# Editing a minibinder against a fungal glycopeptide

The target is Glycopeptide, from Agaricomycetes incertae sedis.

Target sequence: MISKLSIVFLAAALLVNAETHTVTFNNKCGRGTPYLRSQTGEVLSTGGAWTSNGPALGLIAYLQTGNCGNNGEECTLVEATLENGKSAADISLIPPHEFSVASGFGYYDGCDGAGTDCTNANCPKAYRKPGDNFAIVGCSANNVNLTITFCD

Starting minibinder: DNENDFDFEQLEEFKRIKQFRRLRYFEDSLEELIKKRGNDEELKEMLKDLEKFMKEFEKNPEEAEEEFEEVEEMMLEALQ

Structure prediction before any mutation:
Amino acid sequence: MISKLSIVFLAAALLVNAETHTVTFNNKCGRGTPYLRSQTGEVLSTGGAWTSNGPALGLIAYLQTGNCGNNGEECTLVEATLENGKSAADISLIPPHEFSVASGFGYYDGCDGAGTDCTNANCPKAYRKPGDNFAIVGCSANNVNLTITFCD
Amino acid sequence: DNENDFDFEQLEEFKRIKQFRRLRYFEDSLEELIKKRGNDEELKEMLKDLEKFMKEFEKNPEEAEEEFEEVEEMMLEALQ
Repeated sequence: MISKLSIVFLAAALLVNAETHTVTFNNKCGRGTPYLRSQTGEVLSTGGAWTSNGPALGLIAYLQTGNCGNNGEECTLVEATLENGKSAADISLIPPHEFSVASGFGYYDGCDGAGTDCTNANCPKAYRKPGDNFAIVGCSANNVNLTITFCD
Repeated sequence: DNENDFDFEQLEEFKRIKQFRRLRYFEDSLEELIKKRGNDEELKEMLKDLEKFMKEFEKNPEEAEEEFEEVEEMMLEALQ
């Protein structure tokens, strides 16, 4: 006679303590391809939801409409670090980035409603030089997720 | 302003992540420029120096950070 208690206990233990962060996209531009890239330049998504295994440091995202470099050159850049206790995201227009399409981000499943939306080239909430740290929106929630929107 | 009170260590970590990404942008740009110009020896030496700096940045970020702005200026001038 095999006890089912051991199976339930093991499954519950495996579900506890996993750090994950999901990045989703909402492209309202009617064109273009979202890109999510890792800190090392790996393409993590071209529009689908992506879920991390543990912390995700130094993510970038942009909407490719034909003018962006692989690192988001010539385009509005979303930067994000998703890490329990100290997640942070921003919009960067520091050269070689420049405004291309309205771009924004918002946290969900934690810090709901926190985010930034830059709707034009004169966005006051974006980095324009390295010291513009007012542009960062932080979130200390565990396993927080991020939605990146274009043309909203 | 009430939800984004970052302490000094967090701001320094974010800054270093952004600085390293900018160094990778310079590396990619310089590699592309070298391809266009047929292996200019000066540009190849600059790439070698940049990659050495990037290794130092990963190992000793505080010390390397003091030199970052100078490296950035040199790269921007070379890539214009």

All structures and binding effects described here come from computation, and none has been measured in a laboratory.

## The middle of the first helix

The first variant, R22->Y/Y25->K, is predicted to bind much more weakly than the starting design, which remains the parent sequence. In the parent, R22 hydrogen-bonds to the backbone of target P95, and Y25 rests against target E73 and P96. The variant has no reliable modelled pose, so its contacts cannot show which edit is responsible.

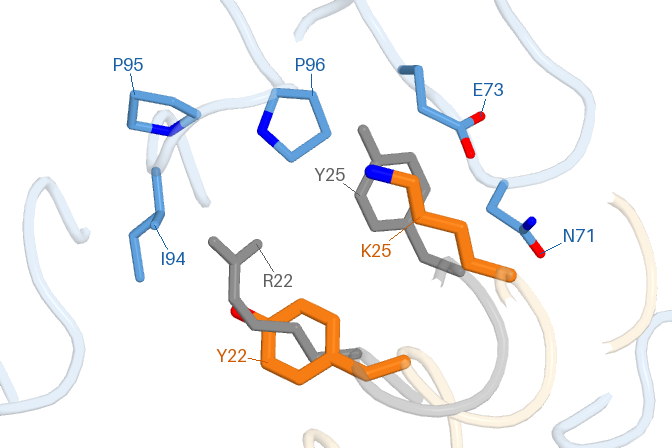
R22->Y/Y25->K near target N71, E73, I94, P95 and P96, with old side chains gray, new ones orange and target residues blue. In every panel, a dashed line is a polar contact in that particular model; some don't hold up in repeat predictions, and the text doesn't count them.

With E3->Q/R21->E, computed binding goes down. Q3, in the binder's N-terminal loop, gains hydrogen bonds to target C139 and S140. Position 21 still touches target I60, but loses its hydrogen bond to the backbone of target G58 and trades a salt bridge with target E79 for a like-charge encounter. That repulsion plausibly outweighs the gains in the loop.

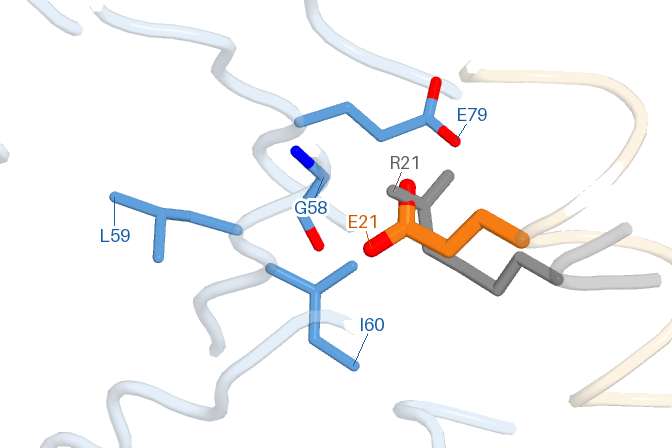
R21->E with target G58, L59, I60 and E79.

## The N-terminal loop and the helix that follows

E3->I/N4->G leaves predicted binding about the same. The parent's E3 only grazes target V137 and G138, whereas the hydrophobic I3 lies against target C111 and A114. Position 4 stays at the fringe of the interface. The added packing brings no net benefit, and the parent is kept.

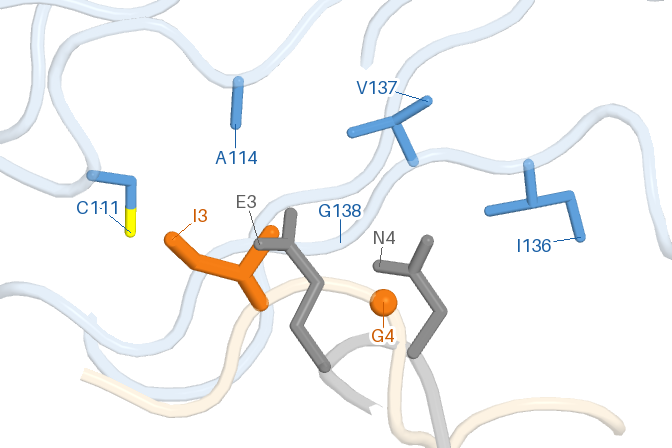
E3->I/N4->G with target C111, A114, I136, V137 and G138.

The variant E13->D/I17->V is predicted to be tolerated, without displacing the parent. Both edits shorten helix side chains. D13 keeps the salt bridge to target K86 and no longer sits close to the like-charged target E83, while V17 turns the glancing contacts of I17 into packing against target L57.

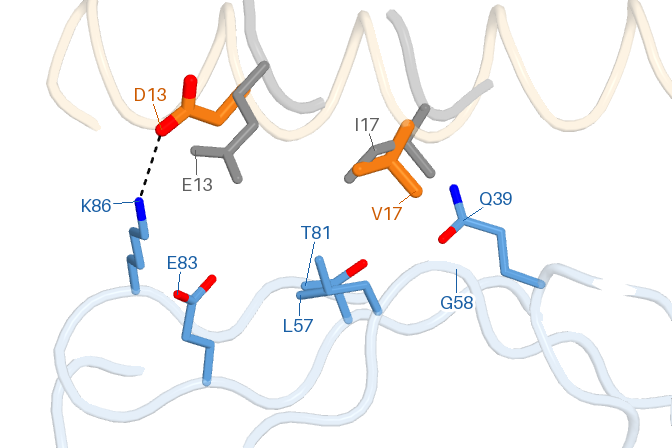
E13->D/I17->V with target Q39, L57, G58, T81, E83 and K86.

On its own, R22->N is computed to be unfavorable. The arginine's hydrogen bond to the backbone of target P95 disappears, and N22 finds no lasting partner. Asparagine can also donate hydrogen bonds, but is probably too short to span this gap.

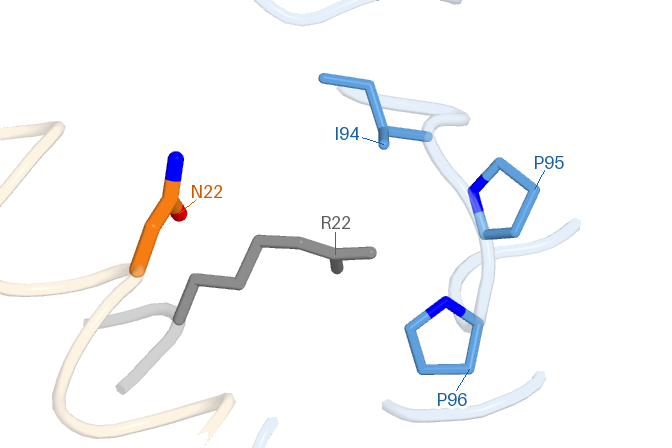
R22->N with target I94, P95 and P96.

L11->M makes little difference to computed binding. Leucine at this point in the first helix just brushes target I136, and the longer, more flexible methionine settles against both that residue and target N133. The extra contact earns nothing, so L11 stays.

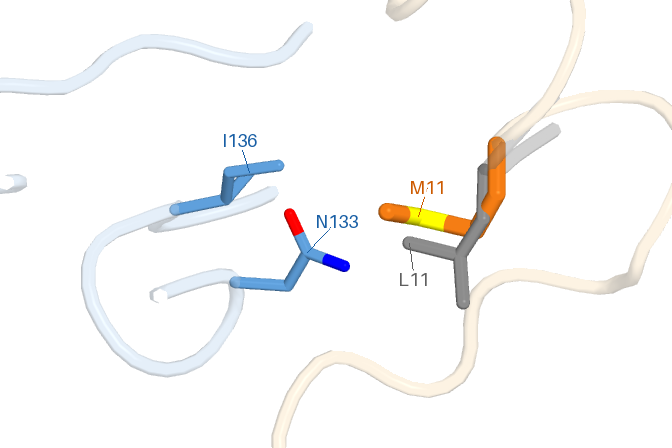
L11->M with target N133 and I136.

Predicted binding is also essentially unchanged for N4->D/L11->I, which is not adopted. D4 gives up the faint contacts of N4 with target I136 and G138, and I11 skims target I136 as leucine does. Neither position seems to contribute much in this parent.

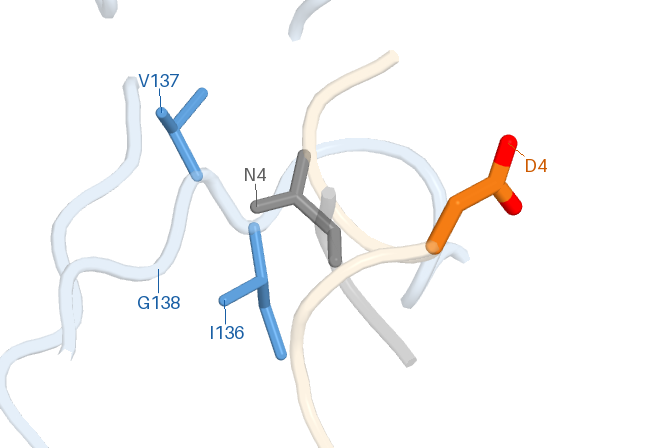
N4->D with target I136, V137 and G138.

## Along the helical face

F14->Y/Y25->Q is predicted to bind much more tightly and becomes the parent sequence. Y14 preserves the phenylalanine's packing against target A88 and I136, adds target T81, and hydrogen-bonds to target D90 and the backbone of target E79. Tyrosine seems well matched to a site where nonpolar surface adjoins polar groups.

Further along, Q25 exchanges the old ring's packing on target E73 and P96 for contact with target N71 and a hydrogen bond to target H97. Binder K18 also gains a hydrogen bond to target Y127. Because the edits arrive together, neither can be given the credit alone.

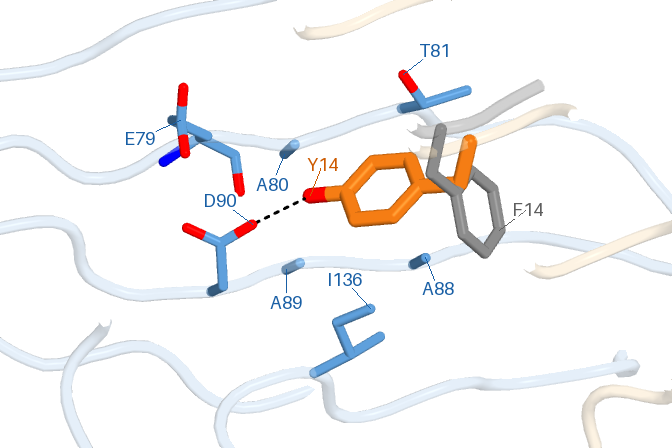
F14->Y with target E79, A80, T81, A88, A89, D90 and I136.

Against this new parent, E32->R/L76->M is predicted to be very damaging. R32 forms a salt bridge with target E73 where glutamate had no steady contact, and M76, in the third helix, packs against target P95, which leucine only grazes. Binder R21 loses its hydrogen bond to the backbone of target G58, but the contacts do not readily explain so large a drop.

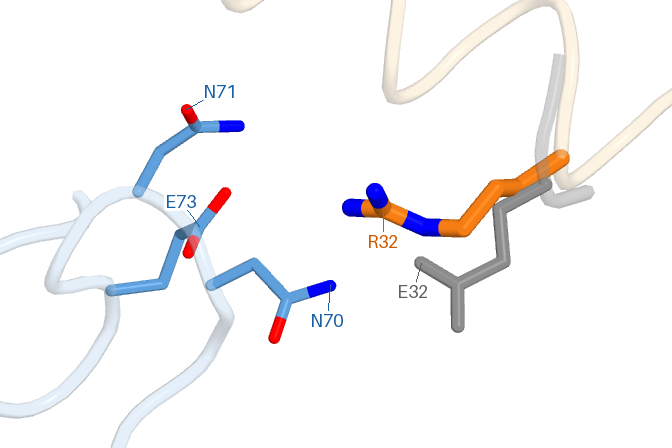
E32->R with target N70, N71 and E73.

Predicted binding is weaker for F6->Y/S29->F. The loop residue F6 lies against target A88, I136 and G138, and the helix residue S29 hydrogen-bonds to target E73. Neither replacement holds a contact. A hydroxyl may suit the nonpolar patch at position 6 poorly, and phenylalanine cannot supply serine's hydrogen bond, so either edit could be costly.

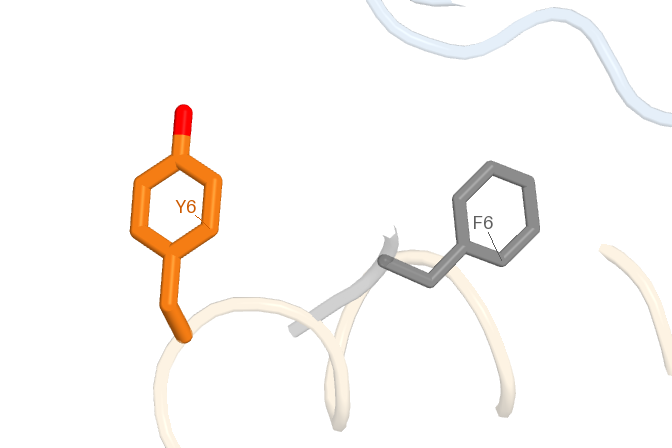
F6->Y, with the old binder laid onto the new pose and no target residue near enough to draw.

Computed binding goes down sharply with L11->F/R21->K, and the pose shifts. F11 leaves target N133 for target A88, I136 and G138, the patch used by binder F6, which loses its contact with A88. K21 touches target G58 and I60 but lacks the arginine's hydrogen bonds to target N71 and the backbone of target S38, Q39 and G58. Competition between the rings, the lost bonds or both may be responsible.

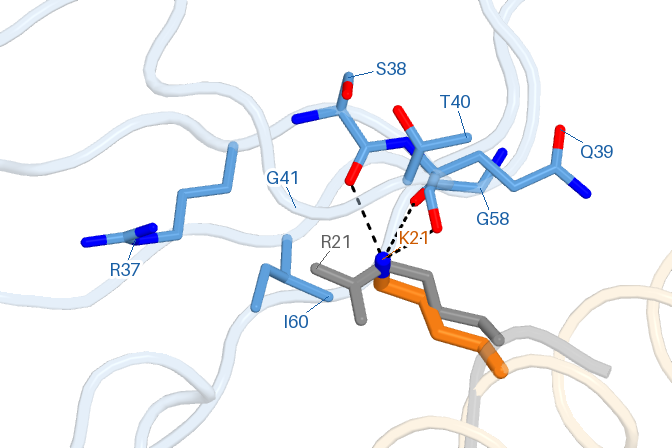
R21->K with target R37, S38, Q39, T40, G41, G58 and I60.

## Around the target's Q39 loop

R24->Y is computed to be favorable and is carried forward. In the parent, R24 simply rests on target T40. The tyrosine covers both T40 and target G41 and hydrogen-bonds to the T40 backbone, although binder K18 loses its packing on target Y127. This single edit suggests that a flat ring fits the loop better than a flexible, charged chain.

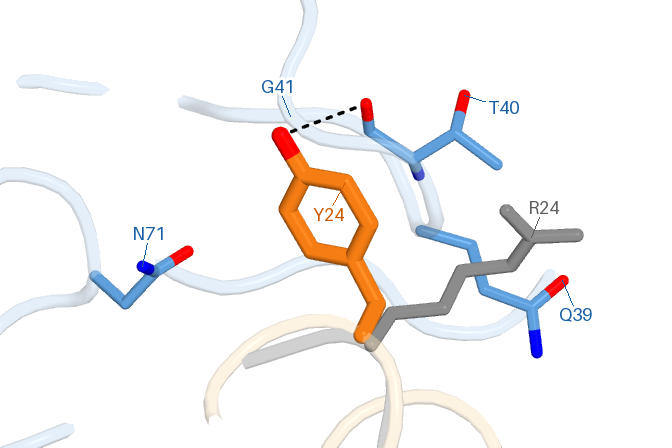
R24->Y with target Q39, T40, G41 and N71.

With F20->L/Q25->S, predicted binding is stronger, and the variant becomes the parent sequence. L20 makes less contact with target Q39 than phenylalanine does, and S25 keeps target N71 while releasing target E73 and H97. Binder Y24 now packs on Q39, giving up target G41 and its hydrogen bond to target T40, and binder R21 packs on target G58. The smaller side chains may let their neighbors seat better, though the contacts offer no clear explanation.

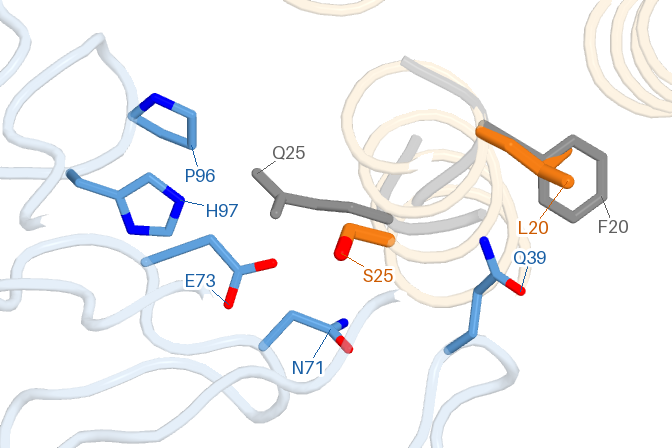
F20->L/Q25->S with target Q39, N71, E73, P96 and H97.

## Positions 11, 21 and 29, and the N-terminal loop

L11->V is predicted to be neutral, so the parent stands. Valine retains the leucine's contact with target N133 and adds target I136. Like methionine and isoleucine earlier, it suggests that this site accepts a range of nonaromatic hydrophobic side chains.

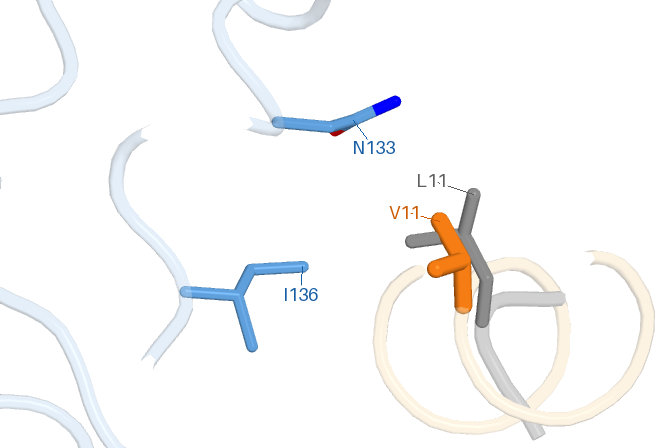
L11->V with target N133 and I136.

The variant L11->V/R21->A is likewise predicted to be tolerated, and is not carried forward. V11 still touches target N133. A21 keeps only packing on target Q39, shedding the arginine's hydrogen bonds to the backbone of target S38, Q39 and G58. A salt bridge gained between binder K18 and target E79 may compensate. Since L11->V alone is neutral, R21 appears dispensable here despite its extensive contacts.

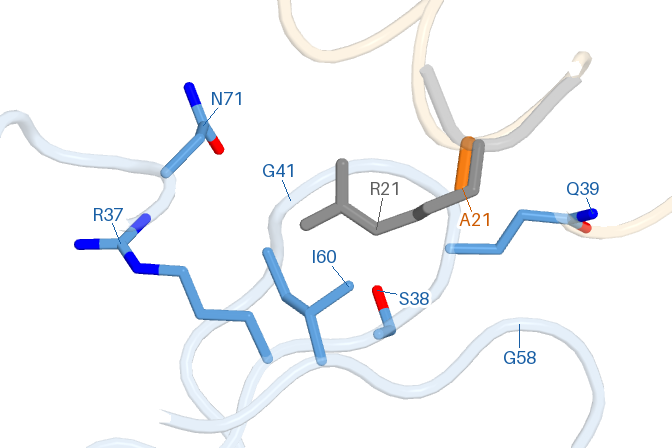
R21->A with target R37, S38, Q39, G41, G58, I60 and N71.

R21->D/S29->Y is computed to be strongly unfavorable. D21 hydrogen-bonds to target Q39 and touches target G58, but loses the arginine's backbone bonds. Y29 drops the hydrogen bond to target E73, and binder D28 loses its own to target N71. Given that alanine is tolerated at 21, the likelier causes are a negative charge among backbone carbonyls, a bulky ring at 29, or both.

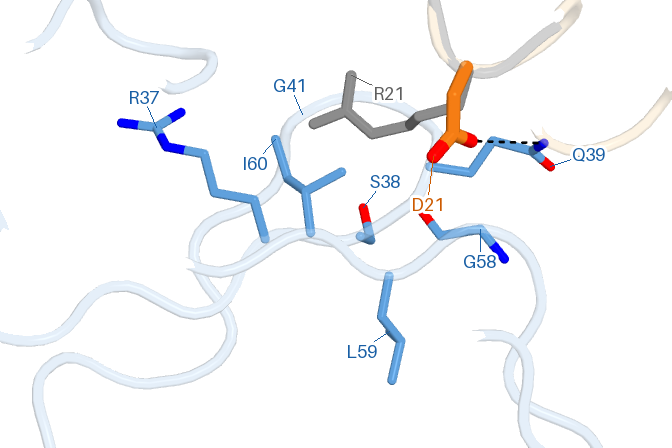
R21->D with target R37, S38, Q39, G41, G58, L59 and I60.

For D5->N, computed binding holds about level, and the parent is retained. D5, in the N-terminal loop, makes only passing contact with target S140, and N5 has no steady partner. Charge seems to matter little this far out.

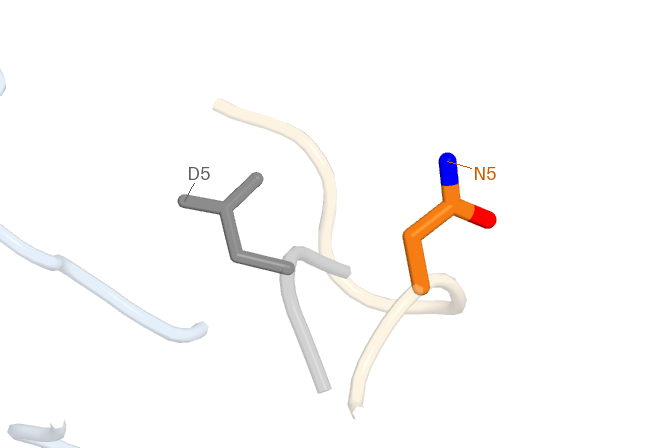
D5->N, with the old binder laid onto the new pose and no target residue close enough to show.

## What the target favors

The best design carries F14->Y/F20->L/R24->Y/Y25->S relative to the start. It is predicted to bind much more tightly, with a confidently modelled interface.

Final sequence: DNENDFDFEQLEEYKRIKQLRRLYSFEDSLEELIKKRGNDEELKEMLKDLEKFMKEFEKNPEEAEEEFEEVEEMMLEALQ

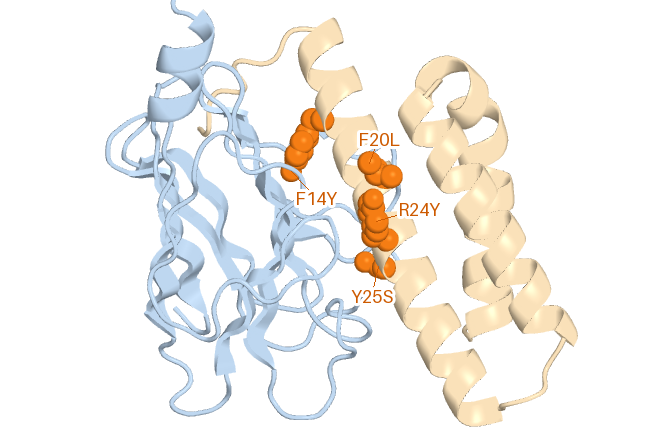
The final complex, with the target pale blue, the binder pale orange and the side chains that differ from the start as orange spheres.

The predictions favor an interface carried by the first helix and the loop before it. Binder F6 and Y14 cover the nonpolar patch around target A88 and I136, with Y14 also bonding to target D90 and the E79 backbone. An acid at 13 pairs with target K86, and K18 with target D90. Tyrosine at 24 suits the target's Q39 and T40, and position 22 prefers a long hydrogen-bond donor, arginine, to reach the backbone of target P95. Leucine at 20 and serine at 25 are favored as a pair, while D28 and S29 supply polar partners for target N71 and E73.

Position 11 accepts leucine, methionine, isoleucine or valine, position 21 accepts arginine or alanine, and positions 3 to 5 show little preference. The clearest edit to avoid is shortening R22 to asparagine. The predictions also discourage acids or lysine at 21, aromatic rings at 11, 22 or 29, tyrosine at 6, lysine at 25, and E32->R/L76->M, although all of these are tested only in pairs.